Side-chain substitutions in a nanobody designed against RidA

The target was the enamine deaminase RidA from Mesorhizobium, with the sequence: MSRGACSTRQSSSQSFRPWCWSSSYGALSSKACSTARSRDSIMDETIGNEALHPLKSRPRGATQHVTAGPYSPVLQVDARHLVVNSGQVAVDMDGNVVGDTIEEQAAATLQNCERQLATADCGLRDVFKVNVYLADLRHWARFNAVYEKVMVEPLPVCTAVQSALLPGFLVEIEMWAVAAKGS

The starting nanobody, numbered sequentially and not by an antibody scheme, was: QVQLQESGGGLVQPGGSLRLSCAASGLTFRTNAMGWFRQAPGKEREFVAMILTSIRLTDYADSVKGRFTISRDNGKNTVYLQMDSLKPEDTAVYYCAATSKFSLKLRRVSDYDSWGQGTQVTVSS

Predicted complex (target, then binder):
Amino acid sequence: MSRGACSTRQSSSQSFRPWCWSSSYGALSSKACSTARSRDSIMDETIGNEALHPLKSRPRGATQHVTAGPYSPVLQVDARHLVVNSGQVAVDMDGNVVGDTIEEQAAATLQNCERQLATADCGLRDVFKVNVYLADLRHWARFNAVYEKVMVEPLPVCTAVQSALLPGFLVEIEMWAVAAKGS
Amino acid sequence: QVQLQESGGGLVQPGGSLRLSCAASGLTFRTNAMGWFRQAPGKEREFVAMILTSIRLTDYADSVKGRFTISRDNGKNTVYLQMDSLKPEDTAVYYCAATSKFSLKLRRVSDYDSWGQGTQVTVSS
């Protein structure tokens, strides 16, 4: 059974006031539309910035299941221009393996993904699909603890499996991102 | 050869706030982490906080957790230390530091390759 599911937190946030605070009607949406996809919107940045992206979104009614990871179950994507990185591993710029633990290697690998995406003016917030290859699936929870601190809402859909990796590596990650045309 | 320039120090009353800045220049592409250390008179330099330069993973000394926040400027090589709920014990010269090492915990002075000149923070009535 594959699992791209992510936490159900999104639905519980219909709580309150958050949405209603922002005047369930408008404030949040106008704030989200204002400019940038960068961090700063005008109003409540925490919720608006993390929940909105111009080219990817969770459909309403996306199913929430018992989930093991910080991933979206489904994303709708307006795929104007795709930016995809080759699988990244925990290496420094000289090609040396970085980190002895899954936590260190996950962080180094995610940093390498971000650096590669940045060459095409994309960031981790533009990523809609992540493929994760773990040398040992028993590292899943420890990997997710790093991943959830790094990735940004709306979270990508994700597949994680165990796979043989080149010696020295505990994790390999491929990311697919979406960019506006021409940029 | 990374050069670091701190700013934002000063005198503040207990309970107050300050925001320190550290701008990095030079060969910054090899920098993997930046952080803050502090040194009170007669004491050794001690770790305060660090942040990885490309992703937002942070680490804090126990004495400042919940009161201090390290952050960085997107697209620029600048890190900030927001210091809230300041206490007299926080009085020190604060130093910005950078390193090419990668780790989730870079707490020792020897982990860091480059240092700023320091900025004084004084918390006093």
């Amino acid at each position: 059974m594959s699992r791209g599911a992510c936490s159900t937190r999104q639905s519980s946030s219909q709580s309150f006031r958050p949405w209603c605070w922002s005047s369930s009607y408008g404030a949040l949406s106008s704030k989200a539309c204002s400019t940038a996809r960068s961090r700063d919107s005008i109003m409540d940045e925490t919720i608006g910035n993390e929940a909105l992206h111009p080219l990817k979104s969770r459909p309403r009614g996306a199913t929430q299941h018992v989930t093991a990871g910080p991933y979206s179950p489904v994303l709708q994507v307006d795929a104007r221009h795709l930016v995809v990185n080759s699988g990244q591993v925990a290496v420094d710029m000289d090609g040396n393996v970085v980190g002895d633990t899954i936590e260190e290697q996950a962080a180094a690998t995610l940093q390498n993904c971000e650096r590669q995406l940045a060459t095409a003016d994309c960031g981790l917030r533009d990523v809609f699909k992540v493929n994760v290859y773990l040398a040992d699936l028993r590292h899943w929870a420890r990997f997710n603890a790093v991943y959830e601190k790094v990735m940004v809402e709306p979270l990508p859909v994700c597949t994680a499996v165990q796979s043989a990796l080149l010696p020295g590596f505990l994790v390999e990650i491929e990311m697919w991102a979406v960019a506006a045309k021409g940029s | 050869q990374v050069q670091l320039q701190e700013s934002g120090g000063g005198l503040v009353q207990p309970g107050g706030s300050l925001r320190l800045s550290c701008a990095a220049s030079g060969l910054t592409f090899r920098t993997n982490a930046m952080g803050w250390f502090r040194q009170a008179p007669g004491k050794e330099r001690e770790f305060v906080a660090m942040i990885l330069t490309s992703i937002r993973l942070t680490d804090y000394a126990d004495s400042v957790k919940g009161r201090f926040t390290i952050s960085r400027d997107n697209g620029k090589n600048t890190v900030y230390l927001q210091m809230d709920s300041l206490k007299p014990e926080d009085t020190a010269v604060y130093y910005c530091a950078a390193t090419s090492k990668f780790s989730l915990k870079l707490r020792r002075v020897s982990d860091y390759d480059s240092w700023g000149q320091g900025t004084q923070v004084t918390v006093s009535s």

Nothing was measured in the laboratory, and every structure and outcome described here was a computational prediction.

The first variant combined R to K at position 30 in CDR1 with L to F at position 104 in CDR3, and was predicted to diminish binding. Binder R30 had formed a salt bridge with target D94, while binder L104 had rested against target E103 and E104. The variant could not be placed reliably on the target. Lysine keeps the charge with less reach and phenylalanine adds rigid bulk, so either could have been responsible.

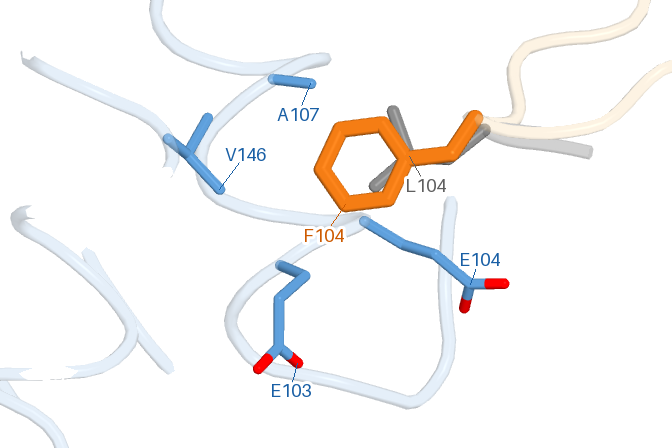
L to F at position 104, with the old side chain in gray, the new one in orange and target E103, E104, A107 and V146 in blue. In every panel, a dashed line is a polar contact in that particular model; the discussion ignores those that don't recur across predictions.

Substituting T to K at position 53, in CDR2, was predicted to be damaging. The threonine had only grazed target Q111 and R115, and no dependable binding geometry emerged for the lysine. A positive charge so near the target arginine may have been repelled.

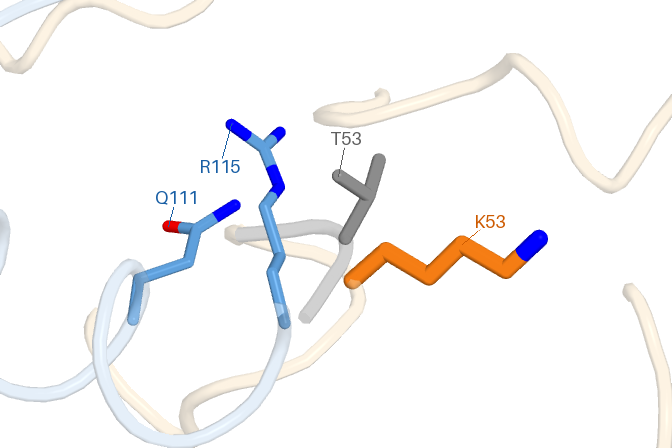
T to K at position 53, beside target Q111 and R115.

In CDR3, F to I at position 102 was expected to reduce affinity. The phenylalanine had lain across target V98, E104, A107 and A108, a largely nonpolar patch where a loop meets a helix. The new complex was too uncertain to interpret, but a shorter, branched side chain probably could not cover that surface as a flat ring did.

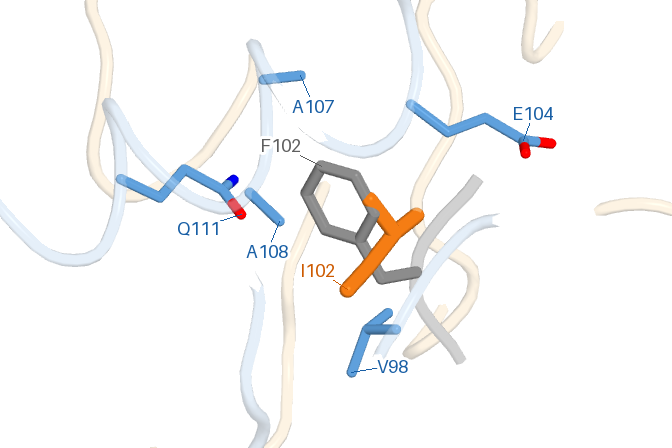
F to I at position 102, with target V98, E104, A107, A108 and Q111.

A variant with F to T at position 102 was also predicted to diminish binding. Its contacts could not be assigned with confidence. Threonine is small and partly polar, and presumably left much of the target's valine and alanine patch uncovered.

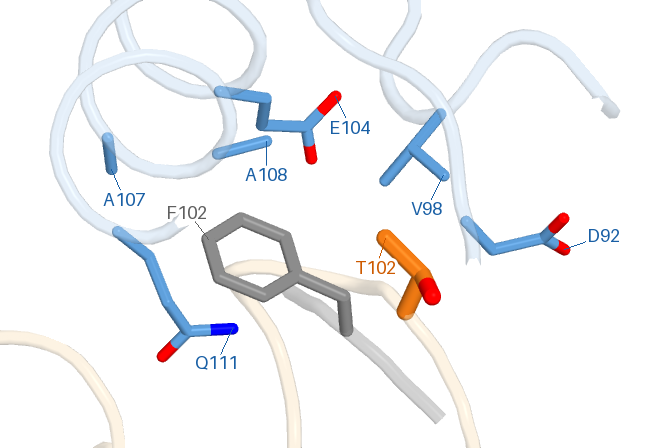
F to T at position 102, overlaid on the earlier pose, near target V98, E104, A107 and A108.

The substitution L to T at position 57, in CDR2, was predicted to be damaging. The leucine had packed against target K149 and V150, where both the valine and the hydrocarbon stem of the lysine offer nonpolar surface. No reliable pose was found with threonine, which may have been too short and polar. The starting design remained the baseline.

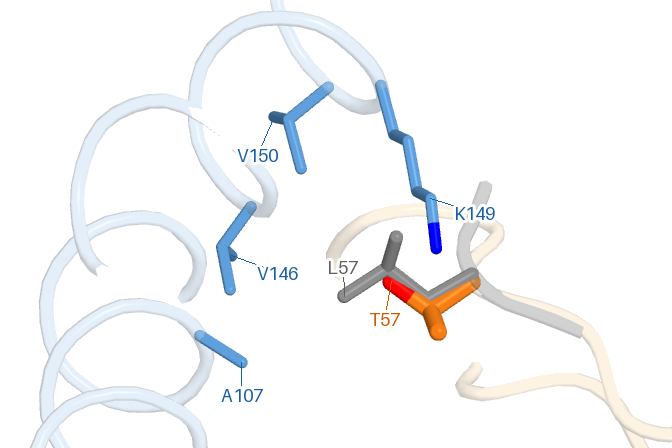
L to T at position 57, overlaid on the earlier pose, near target V146, K149 and V150.

Changing S to G at position 54, in CDR2, was predicted to boost binding. The serine had touched target Q111 and hydrogen-bonded to target R115, whereas the glycine bonded to Q111 through its backbone. The added flexibility may have let the loop settle more comfortably against the target helix, outweighing the lost bond. This variant became the baseline.

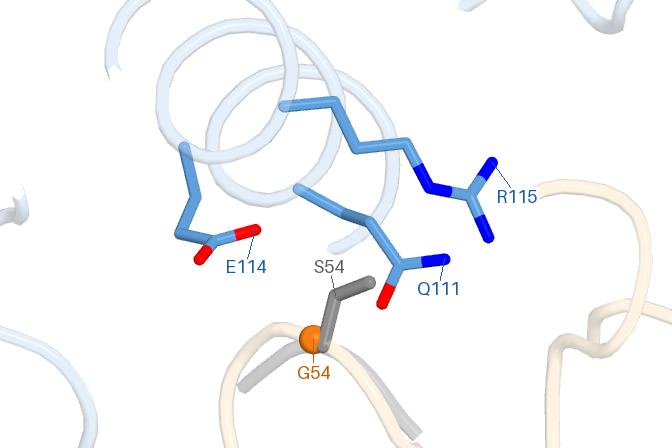
S to G at position 54, with target Q111, E114 and R115.

On that background, L to F at position 57 was expected to reduce affinity sharply. The leucine's fit against target K149 and V150 gave way to a complex with no trustworthy orientation. Taken with the threonine result, this suggested that the site depended on size and shape as well as hydrophobicity.

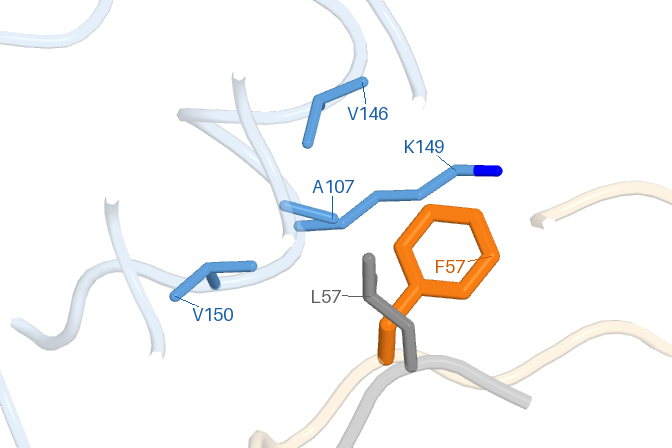
L to F at position 57, with target A107, V146, K149 and V150.

The next substitution, T to L at position 53, was predicted to be advantageous. The threonine had brushed target Q111 and R115, and the leucine made no consistent contact with the target, so the contacts did not explain the gain. An effect on the shape of CDR2 was one possibility. L53 joined G54 in the baseline.

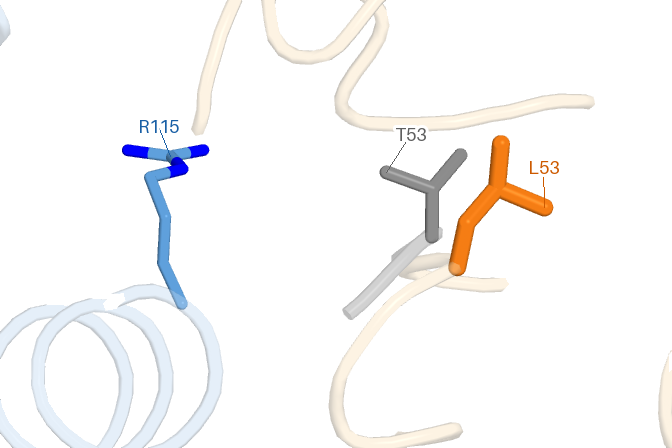
T to L at position 53, shown with target R115.

Two CDR1 substitutions, F to S at position 29 and R to S at position 30, were together predicted to be tolerated, with little change in binding. In the baseline, binder F29 lay against target M93 and made a backbone hydrogen bond to target R115, while binder R30 by now only skimmed M93. Neither serine held a steady contact, which implied that this edge of the interface contributed little. The pair was not retained.

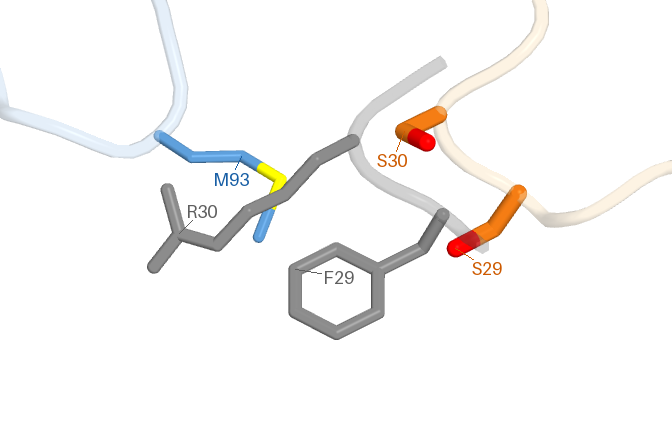
F to S at position 29 and R to S at position 30, near target M93.

Pairing N to Y at position 32 in CDR1 with I to W at position 55 in CDR2 was predicted to be severely damaging. Binder N32 had hydrogen-bonded to target R115, and binder I55 had nestled among target A107, L110, Q111 and V150. The variant had no credible placement. Large aromatic rings may have crowded the middle of the interface, although their separate effects were unknown.

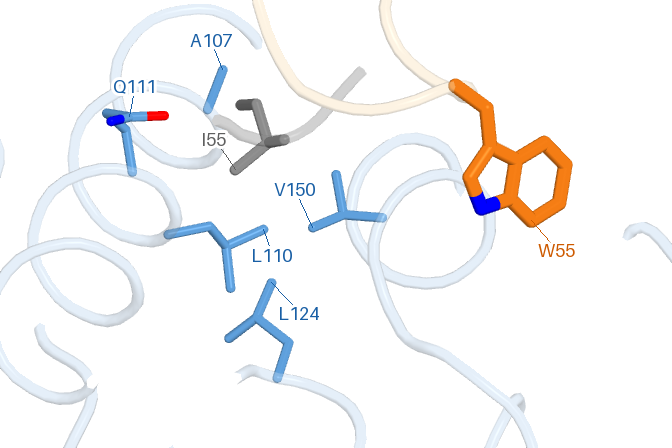
I to W at position 55, overlaid on the earlier pose, among target A107, L110, Q111 and V150.

With G to F at position 54, the substitution was predicted to be tolerated, leaving binding about the same. The glycine in this baseline only lightly touched target Q111 and E114. The phenylalanine packed against Q111, but the nanobody shifted and its I55 lost contact with target L110. Gain and loss may have cancelled, and glycine stayed in the baseline.

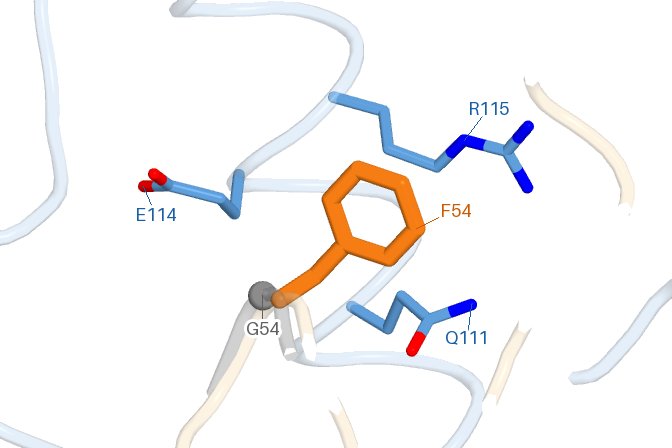
G to F at position 54, with target Q111, E114 and R115.

A variant carrying L to F at position 57 and L to D at position 104 was expected to reduce affinity greatly. Binder L57 had contacted target K149 and V150, and binder L104 had contacted target E103, E104 and A107. The new contacts could not be established. Aspartate would plausibly be repelled by the glutamates, but F57 had already been very unfavorable alone, so any added cost was unclear.

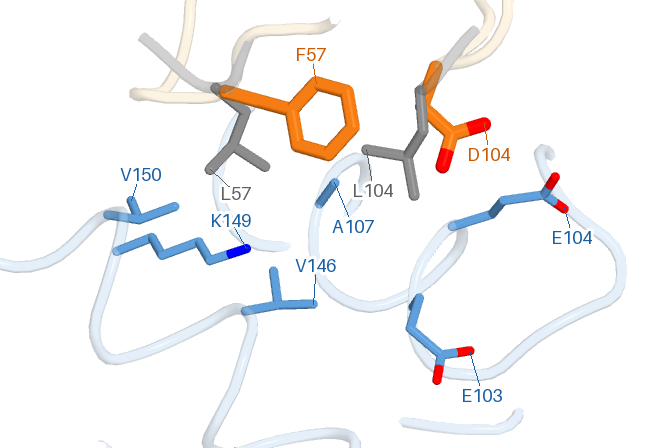
L to D at position 104 and L to F at position 57, overlaid on the earlier pose, near target E103, E104, K149 and V150.

Combining F to Y at position 29 with F to M at position 102 was predicted to diminish binding. The tyrosine leaned on target R115, giving up the backbone bond to it and the contact with target M93. The methionine reached target A108 and N112, where the ring had spanned V98, A107, A108 and Q111. Binder N32 gained a backbone hydrogen bond to target Q111, apparently too little to offset these losses.

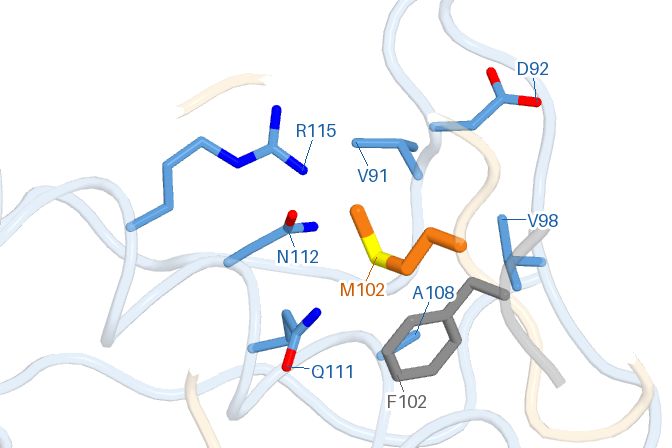
F to M at position 102, with target V98, A108, Q111 and N112.

Together, F to D at position 29 and G to I at position 54 were expected to enhance affinity. The aspartate preserved both the contact with target M93 and the backbone bond to target R115, and its charge may have suited that arginine. The isoleucine packed along target Q111, E114 and R115, whose long side chains offer hydrocarbon surface that glycine had scarcely used. This packing was a plausible source of the gain, though neither substitution was tested alone. Both entered the baseline.

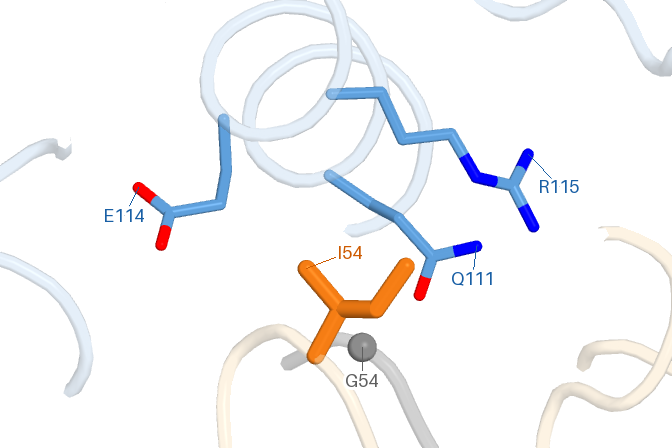
G to I at position 54, with target Q111, E114 and R115.

Introducing I to A at position 54 with F to Y at position 102 was predicted to be strongly damaging. The alanine still touched target Q111 and E114 but no longer reached R115. The tyrosine lay against target V91, D92, V98 and R115, and hydrogen-bonded to N112, R115 and the backbone of A108. The nanobody shifted, and its D29 lost its packing against target M93. Satisfying the hydroxyl may have displaced a better nonpolar fit, but the smaller side chain at position 54 could also have contributed.

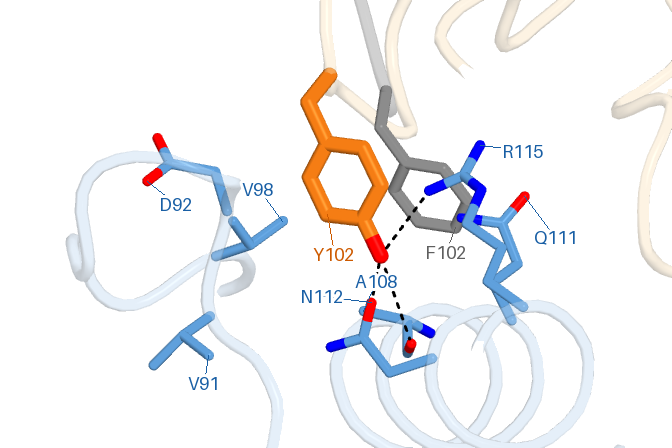
F to Y at position 102, with the previous binder overlaid on the new pose, among target V91, D92, V98, A108, N112 and R115.

Tried on the updated baseline, F to T at position 102 was predicted to diminish binding greatly. The ring had covered target V98, A107, A108 and Q111, and threonine again yielded no convincing complex. The gains made elsewhere had evidently not made the phenylalanine dispensable.

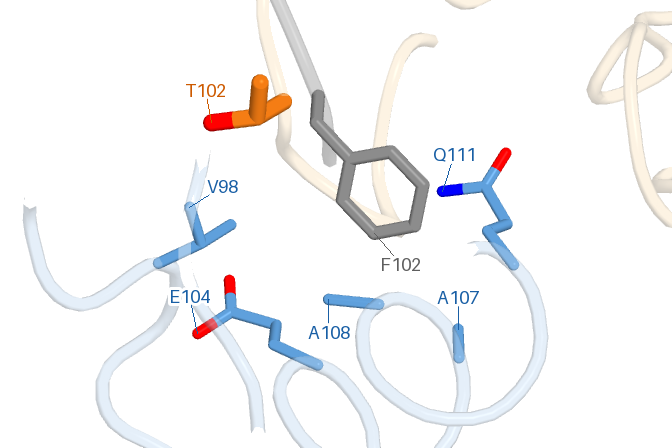
F to T at position 102, with target V98, E104, A107, A108 and Q111.

On its own, F to M at position 102 was expected to reduce affinity by a large margin. The methionine kept contact with target V98 and A108 but lost A107 and Q111. A flexible nonpolar chain therefore seemed a poor replacement for the broad face of the ring, and the baseline was kept.

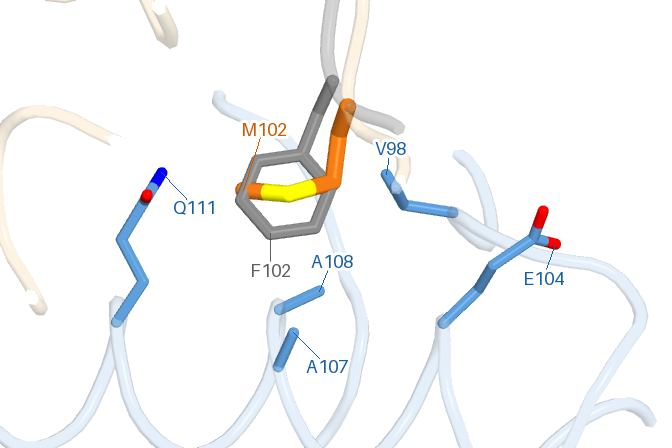
F to M at position 102, with target V98, E104, A107, A108 and Q111.

The best design overall carried F to D at position 29, T to L at position 53 and S to I at position 54, the last by way of glycine. It was predicted to bind far better than the starting nanobody, although confidence in its modelled interface was only moderate.

Its sequence was: QVQLQESGGGLVQPGGSLRLSCAASGLTDRTNAMGWFRQAPGKEREFVAMILLIIRLTDYADSVKGRFTISRDNGKNTVYLQMDSLKPEDTAVYYCAATSKFSLKLRRVSDYDSWGQGTQVTVSS

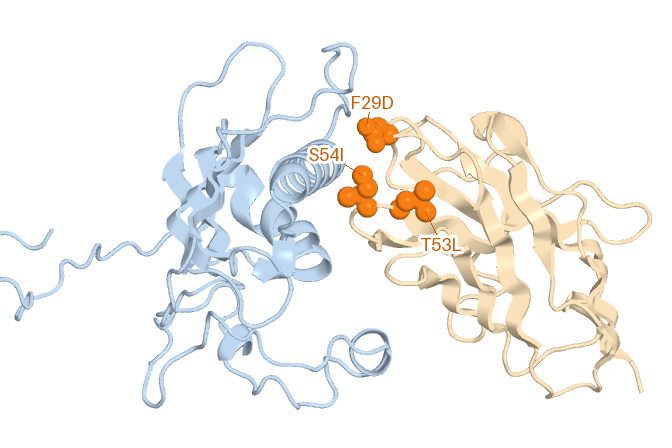
The final complex, with the target in pale blue, the binder in pale orange and the side chains that differ from the start as orange spheres.

For this target, the predictions favored closely fitted nonpolar side chains laid against its helices. The clearest preference was for phenylalanine at binder position 102, over target V98, A107, A108 and Q111, followed by leucine at position 57, against target K149 and V150. Binder I55 sat among target A107, Q111 and V150, binder L104 rested on target E103 and E104, and binder N32 hydrogen-bonded to target Q111 and R115. Keeping these three was favored, although each was changed only as part of a pair. Binder S103, hydrogen-bonded to target E104, was never varied.

There was more freedom at position 54, where glycine and phenylalanine fared alike and isoleucine, in company with D29, did best. Leucine was preferred at position 53 without a steady contact, and positions 29 and 30 accepted serines despite lying near target M93 and D94. The predictions argued against isoleucine, threonine or methionine at position 102, threonine or phenylalanine at position 57, and lysine at position 53. On the weaker evidence of paired substitutions, they also disfavored tyrosine at position 102, large aromatics at positions 32 and 55, and phenylalanine or aspartate at position 104.